Q: What makes this surface hard to bind? The target is a lipocalin family protein from Niabella beijingensis, and the binder is a small designed protein.

A: The site is mixed. Positive and negative side chains sit close to greasy patches and proline-rich loop, so a binder has to match charge in some places and shape in others, often with neighbouring residues. Both the structures and the direction of every change in binding are computer predictions, and no experiment has checked them.

Q: Here are the two sequences to start from.

Target: MNIYNNTMMIKKSLLSLSLVFIFFGCKKEADVADLLIGKWNYSARSYLVGVDKREQKEATDCTKKSFMELAAGGTFHRESYGDEVPNTGCQLSISDLKSYQYDAASKRLILTGGKSKENYKVISISKSKLVLQKLDEDGTLPPGELEYTYIR
Starting binder: MKVEGKLSDGSIMKLFDVEPEDGGYEFLIHFIKDGRSFMFFVLITKDGSVKDAYAVYSDKDKNTIIRVPTSEFTDEELQLAINVAEKAFEKLQ

Which residues matter on each side?

A: On the target, Arg45, Lys57 and Lys134 are positive, while Asp83, Glu84, Asp136 and Glu137 are negative. Leu48, Val49, Ile94, Pro142 and Pro143 offer nonpolar surface. The binder's second strand runs through the middle: its Phe16 lies against Lys134, Leu135, Asp136 and Pro142, its Asp17 forms a salt bridge with Lys134, and its Glu19 forms one with Arg45. This starting design is the first baseline.

Q: The first design puts alanine in place of Pro20, on strand 2, and glutamate in place of Lys87, on the helix. What do the old residues do?

A: Pro20 rests on the target's Ser93, and Lys87 has no steady contact with the target. With both mutations, predicted affinity is higher, so this design becomes the baseline. Ala20 now sits against Ser80, and Glu87 still touches nothing steadily. Nearby, the binder's Asp22 gains hydrogen bonds to Thr60 and to the backbone of Asp83, while Glu19 loses Arg45. Alanine is smaller and less rigid than proline, which may help the strand settle, but the two mutations are not tested apart.

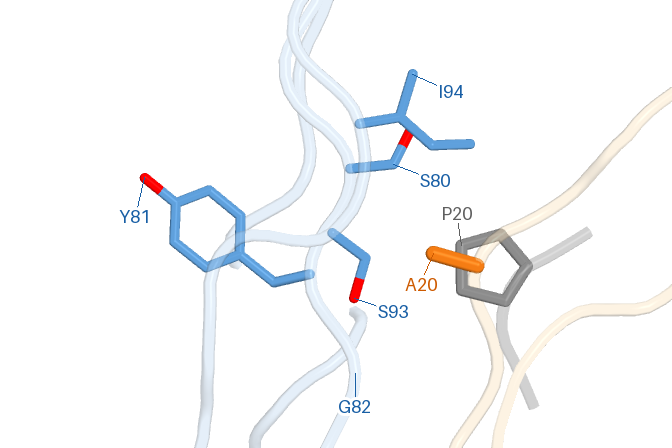
Alanine in place of Pro20, with the old side chain in gray, the new one in orange and the target's Ser80, Tyr81, Gly82, Ser93 and Ile94 in blue. Throughout, dashed lines are the polar contacts of just the one model drawn; the description keeps to bonds found in a majority of the models.

Q: Next, glutamate in place of Phe16 and tyrosine in place of Lys46, a loop residue. What is at stake?

A: Phe16 covers Lys134, Leu135, Asp136 and Pro142, and its backbone hydrogen-bonds to Lys134. Lys46 lies along Glu84 and hydrogen-bonds to Ser93. The design scores far below the baseline, which stays. Glu16 keeps the backbone bond but is left against Asp136, a like charge, and the other packing is gone. Tyr46 reaches Gly82, Glu84 and Ser93. Swapping an aromatic ring for a negative charge beside Asp136 is a likely part of the loss, though the share due to Tyr46 is unknown.

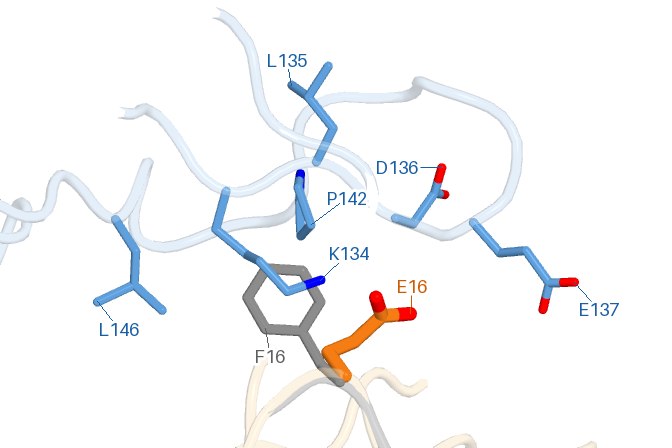
Glutamate in place of Phe16, near the target's Lys134, Leu135, Asp136, Glu137, Pro142 and Leu146.

Q: What about tryptophan in place of Tyr25 together with methionine in place of Glu26, both on strand 3?

A: Tyr25 rests on Ser93 and Ile94 and hydrogen-bonds to the backbone of Ser93; Glu26 forms a salt bridge with Arg45. Predicted binding is much weaker with the pair, and the baseline is kept. Trp25 moves over to Glu84, and Met26 makes only slight contact with Arg45. Methionine has no charge to offer an arginine, which probably contributes, but the design cannot say which mutation costs more.

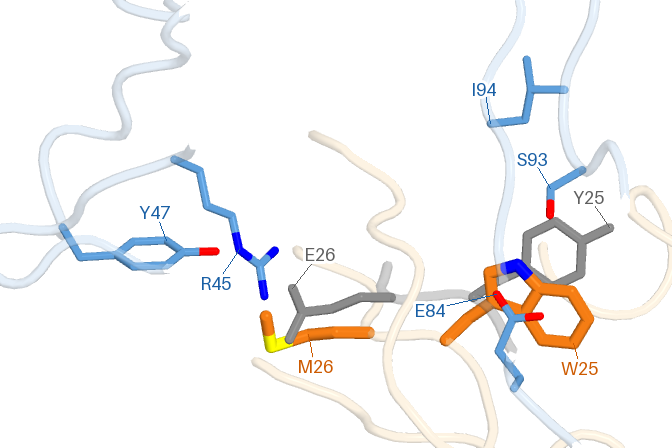
Tryptophan in place of Tyr25 and methionine in place of Glu26, near the target's Arg45, Tyr47, Glu84, Ser93 and Ile94.

Q: Phe16 comes up again, this time with tryptophan in its place, alongside methionine in place of Ala20. Does a larger aromatic ring serve?

A: The residues being replaced are the phenylalanine over Lys134, Leu135, Asp136 and Pro142, and the small alanine against Ser80. The design underperforms the baseline by a wide margin in silico and is dropped. The model does not place either new side chain reliably, so contacts cannot explain the result. Both replacements are bulkier, and a shortage of room is one possible reason.

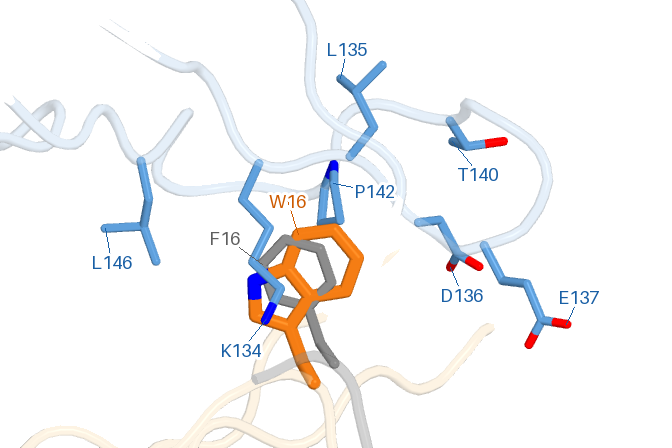
Tryptophan in place of Phe16, near the target's Lys134, Leu135, Asp136, Glu137, Thr140, Pro142 and Leu146.

Q: Now glutamine in place of Asp17 and glutamate in place of Asp22. One removes a charge, and the other keeps it on a longer side chain.

A: Asp17 forms a salt bridge with Lys134 and hydrogen-bonds to Tyr148. Asp22, in a loop, hydrogen-bonds to Thr60 and to the backbone of Asp83. Predicted affinity decreases, and the baseline does not change. Gln17 keeps Tyr148 but loses Lys134, as expected of a neutral side chain, while Glu22 has only a faint contact with Asp83. Glu19 regains its salt bridge with Arg45, yet the total is still predicted to be worse. The two mutations' effects cannot be separated.

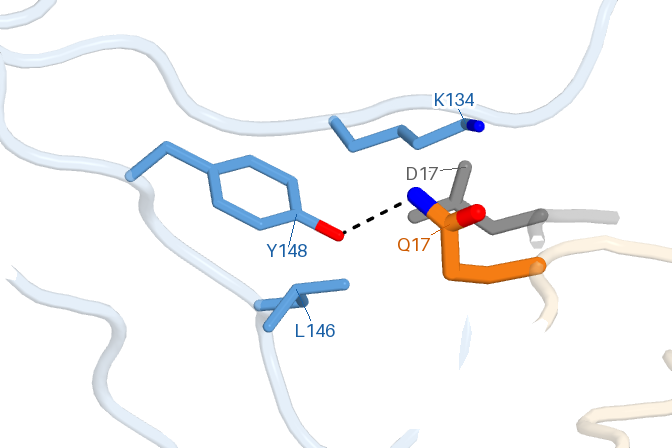
Glutamine in place of Asp17, near the target's Lys134, Leu146 and Tyr148.

Q: The next design has a single mutation, arginine in place of Gly23. What does that glycine do?

A: It sits in the loop after strand 2, where its backbone hydrogen-bonds with the backbone of Asp83. The arginine design scores below the baseline and is not carried forward. The backbone bond survives in the model, and Asp22 even gains a similar one with Glu84. The contacts therefore do not explain the drop.

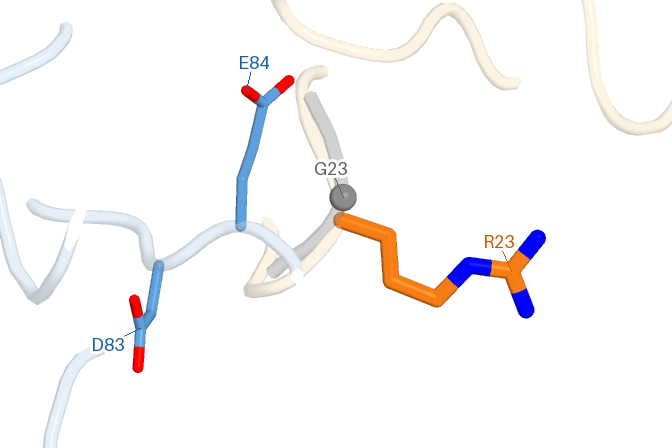
Arginine in place of Gly23, near the target's Asp83 and Glu84.

Q: One residue along, lysine takes the place of Gly24. Does this glycine touch the target?

A: Not steadily, and neither does the lysine that replaces it. Even so, predicted binding is weaker, and the baseline stands. The changes are elsewhere: Val18 comes away from Ile94, Ala20 from Ser80, and Glu21 loses its salt bridge with Arg45, while Lys2 gains one with Glu137. Why a mutation without contacts of its own goes with these shifts is not clear from the model.

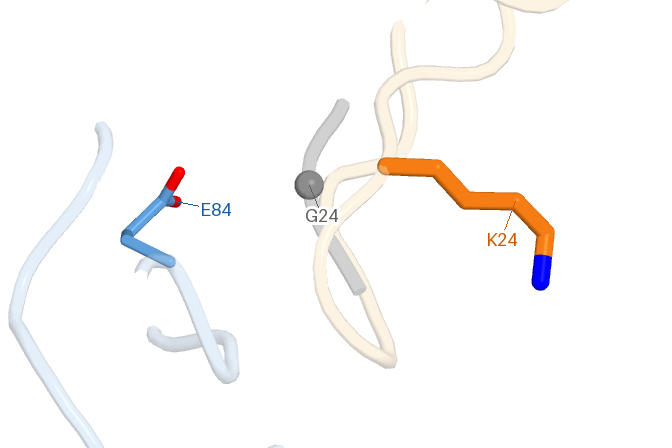
Lysine in place of Gly24, near the target's Glu84.

Q: Then glycine in place of Ala20 and glutamate in place of Tyr25. What might be given up?

A: Ala20 has its contact with Ser80, and Tyr25 has its place on Ser93 and Ile94 plus a hydrogen bond to the backbone of Ser93. In silico, the design falls far short of the baseline, which remains. Neither new residue has a position that can be trusted, so the new contacts are unknown. Glutamate lacks the aromatic ring that tyrosine lays on Ile94, a plausible source of some of the loss.

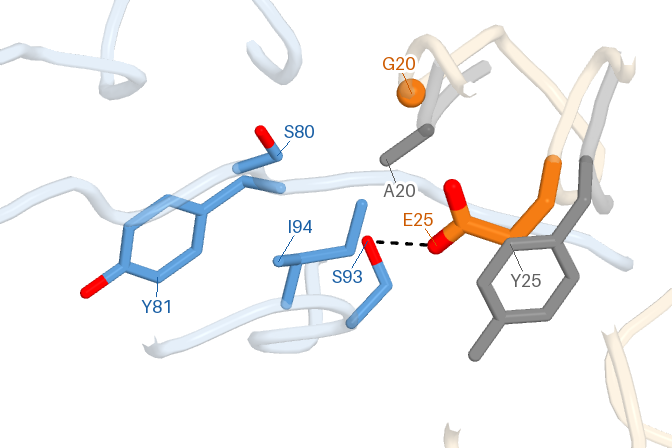
Glycine in place of Ala20 and glutamate in place of Tyr25, near the target's Ser80, Tyr81, Ser93 and Ile94.

Q: Consider lysine in place of Gly23 with serine in place of Ile65, on strand 6.

A: Gly23 has the backbone pairing with Asp83, and Ile65 nestles against Val49 and Gly144. Predicted affinity is far lower, so the design is set aside. Lys23 loses the pairing and only grazes Asp83. Ser65 gains a hydrogen bond to the backbone of Leu48 but gives up the packing. A small polar side chain is probably a poor substitute for isoleucine beside Val49, though Lys23 may share the blame.

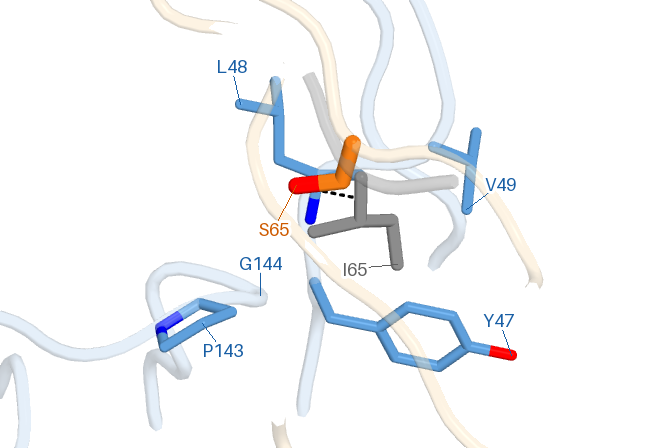
Serine in place of Ile65, near the target's Tyr47, Leu48, Val49, Pro143 and Gly144.

Q: Next, threonine in place of Glu21 and isoleucine in place of Val56. The first removes a charge facing two positive residues.

A: Glu21 forms salt bridges with Arg45 and Lys57, while Val56, on strand 5, has only a light contact with Pro143. The design outperforms the baseline in silico and replaces it. Thr21 has just loose contacts, with Lys57, Thr63, Gly82 and Asp83. Ile56 now presses against Pro143, and Glu19 regains Arg45 and adds a hydrogen bond to Tyr42. The larger nonpolar side chain at 56 may help, but the pair does not show whether losing Glu21 helps or hurts.

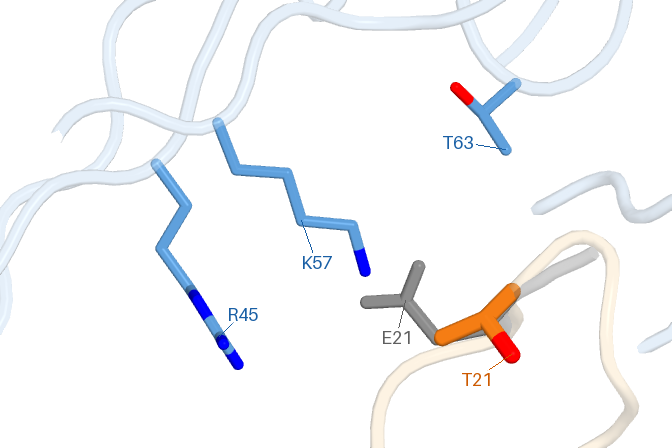
Threonine in place of Glu21, near the target's Arg45, Lys57 and Thr63.

Q: What follows from isoleucine in place of Met39 and phenylalanine in place of Tyr54?

A: Met39, on strand 4, covers Pro142 and Pro143; Tyr54, on strand 5, has a marginal contact with Tyr47. Predicted affinity is essentially unchanged, and the baseline is retained. Ile39 covers the same two prolines, and Phe54 loses its slight contact. One nonpolar side chain seems to do about as well as another over the prolines, unless two small effects cancel.

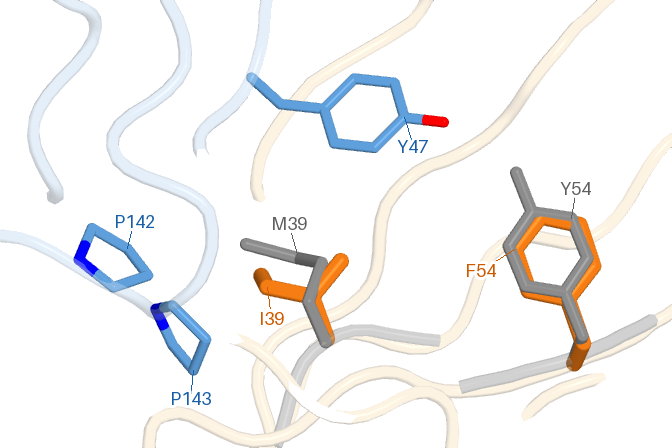
Isoleucine in place of Met39 and phenylalanine in place of Tyr54, near the target's Tyr47, Pro142 and Pro143.

Q: Glutamine in place of Glu19 comes alone. It keeps the size and drops the charge, although Glu19 faces an arginine.

A: Glu19 forms a salt bridge with Arg45 and a hydrogen bond to Tyr42. With glutamine, predicted binding is stronger, and this design is the new baseline. Gln19 hydrogen-bonds to Arg45, Tyr47 and Tyr148 and lies against Arg45 and Tyr148. The likely reason is that a neutral, polar side chain suits this mix of an arginine and two tyrosines. Here the credit belongs to one mutation.

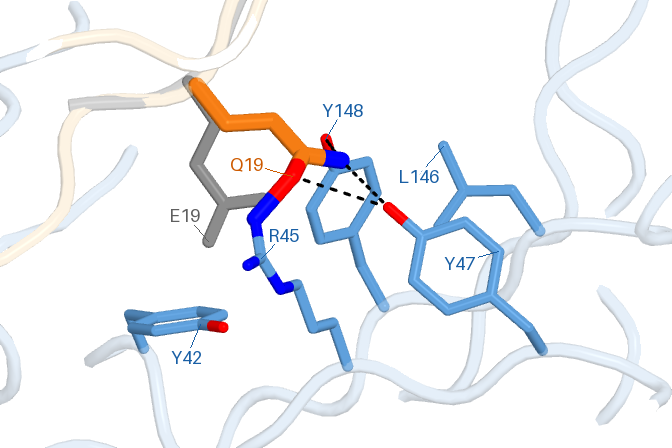
Glutamine in place of Glu19, near the target's Tyr42, Arg45, Tyr47, Leu146 and Tyr148.

Q: Position 21 returns: glutamate in place of Thr21, with valine in place of Ile65.

A: Thr21 has only loose contacts, while Ile65 rests on Leu48 and Val49. Predicted affinity increases, and the design becomes the baseline. Glu21 restores the salt bridges with Arg45 and Lys57, and Gly23 recovers its backbone pairing with Asp83. Val65 touches Leu48, Val49 and Gly144 only lightly. Opposite charges at 21 are a reasonable explanation, but valine's part is not isolated.

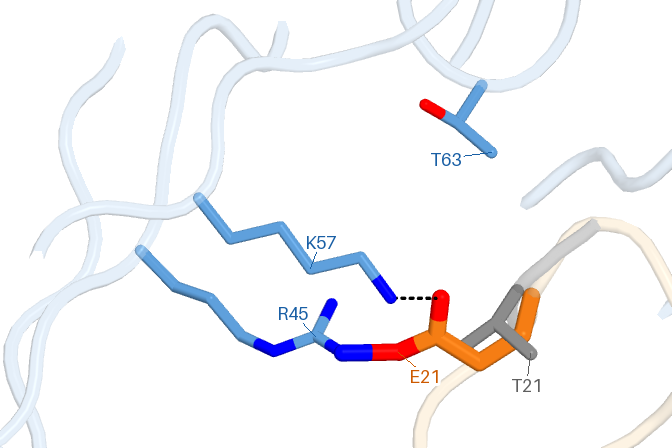
Glutamate in place of Thr21, near the target's Arg45, Lys57 and Thr63.

Q: Now phenylalanine in place of Leu28, on strand 3, and glutamate in place of Ser37, on strand 4.

A: Leu28 has slight contacts with Tyr47 and Leu146, and Ser37 sits on Pro143. The design scores below the baseline, which is kept. Phe28 settles on Leu146, and Glu37 stays on Pro143. Meanwhile Gln19 loses Arg45 and its hydrogen bond to Tyr47. The larger ring may disturb Gln19, but this pair alone cannot show it.

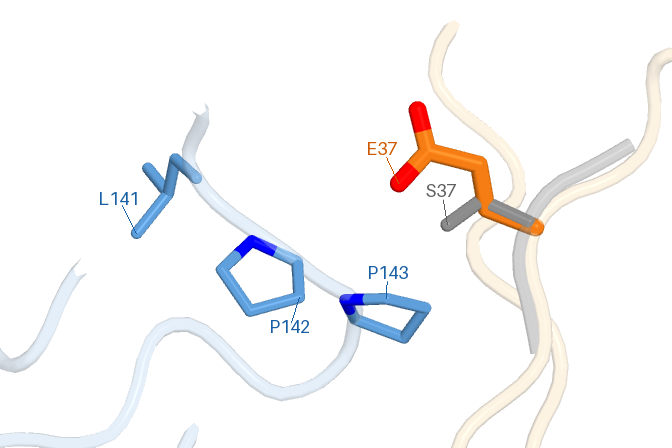
Glutamate in place of Ser37, near the target's Leu141, Pro142 and Pro143.

Q: What if arginine takes the place of Gln19 and methionine the place of Thr64, on strand 6?

A: Gln19 has its hydrogen bonds to Arg45, Tyr47 and Tyr148, and Thr64 lies on Val51. Predicted affinity is lower, and the baseline holds. Arg19 keeps Tyr148 but loses the hydrogen bonds to Arg45 and Tyr47, and Met64 stays on Val51. Placing a positive charge beside Arg45 probably hurts, with any effect of Met64 unresolved.

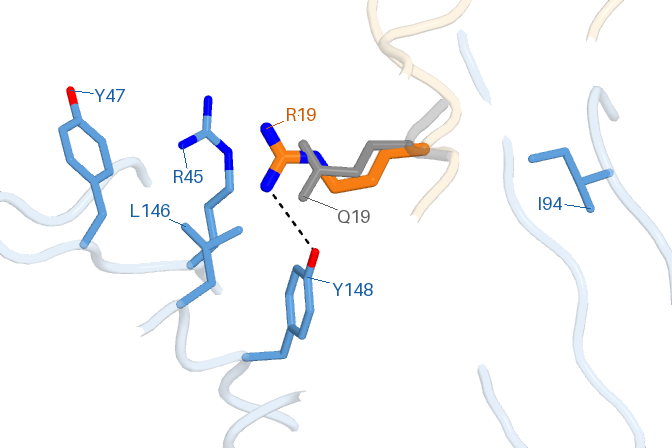
Arginine in place of Gln19, near the target's Arg45, Tyr47, Ile94, Leu146 and Tyr148.

Q: Phenylalanine in place of Leu28 is also tried alone. What does that isolate?

A: It removes Ser37 from the question; Leu28 again starts with slight contacts to Tyr47 and Leu146. The design underperforms the baseline in silico and is not adopted. Phe28 gains Leu146, but Gln19 loses its packing on Arg45 and its hydrogen bond to Tyr47, and Phe41 comes away from Tyr47. Extra size at 28 seems to cost more nearby than it gains.

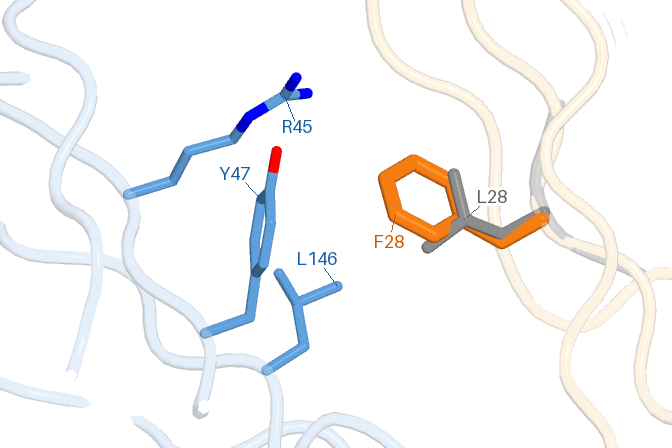
Phenylalanine in place of Leu28, near the target's Arg45, Tyr47 and Leu146.

Q: And aspartate in place of Gly23 with tyrosine in place of Lys46?

A: Gly23 has its backbone pairing with Asp83, and Lys46 lies on Glu84 and hydrogen-bonds to Ser93. Predicted binding is far weaker, so the baseline is unchanged. Asp23 loses the pairing and merely brushes Asp83, while Tyr46 lies on Asp83 and Glu84 without the bond to Ser93. Adding a negative charge next to Asp83, and removing a positive one next to Glu84, both look unfavorable.

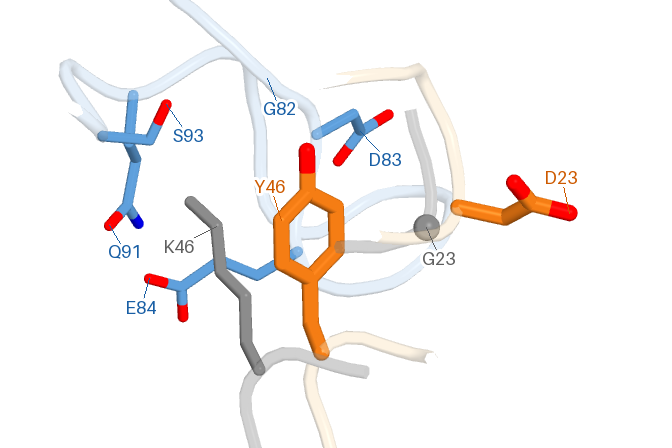
Aspartate in place of Gly23 and tyrosine in place of Lys46, near the target's Gly82, Asp83, Glu84, Gln91 and Ser93.

Q: Which design is best overall?

A: The one with glutamate restored at 21 and valine at 65. Compared with the start, it carries Ala20, Gln19, Ile56, Val65 and Glu87, and its predicted affinity is far higher.

Final binder: MKVEGKLSDGSIMKLFDVQAEDGGYEFLIHFIKDGRSFMFFVLITKDGSVKDAYAIYSDKDKNTVIRVPTSEFTDEELQLAINVAEEAFEKLQ

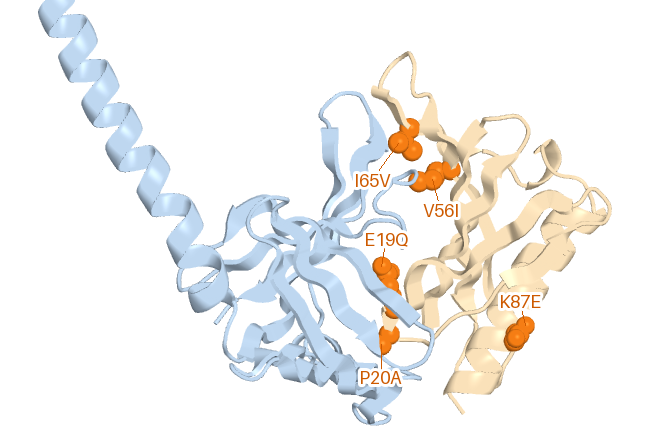
The whole final complex, with the target in pale blue, the binder in pale orange and the side chains that differ from the start as orange spheres.

Q: What does this target want from a binder?

A: The predictions favor a second strand matched residue by residue. Position 16 wants phenylalanine over Lys134, Leu135, Asp136 and Pro142; glutamate and tryptophan both came in designs that fared far worse, though each had a partner. Aspartate at 17 suits Lys134. Position 19 has the clearest lesson: neutral glutamine beats glutamate beside Arg45 and the tyrosines, and arginine there looks poor. At 20, alanine is favored over proline, glycine and methionine, always with a second mutation present.

In the loop, glutamate at 21 can pair with Arg45 and Lys57, although threonine also appeared in an improved design. Gly23 and Gly24 are best left alone, since arginine at 23 and lysine at 24 each lower predicted affinity by themselves. Keeping Lys46 near Glu84 is the safer choice. On strand 3, tyrosine at 25 and glutamate at 26 suit Ser93, Ile94 and Arg45, and leucine at 28 is better than phenylalanine. Around Pro142 and Pro143, nonpolar side chains at 39 and 56 fit well, and 65 appears to want a nonpolar residue rather than serine.

What to avoid is like charge beside Arg45, Asp83 or Asp136, and added bulk where a neighbour already holds good contacts.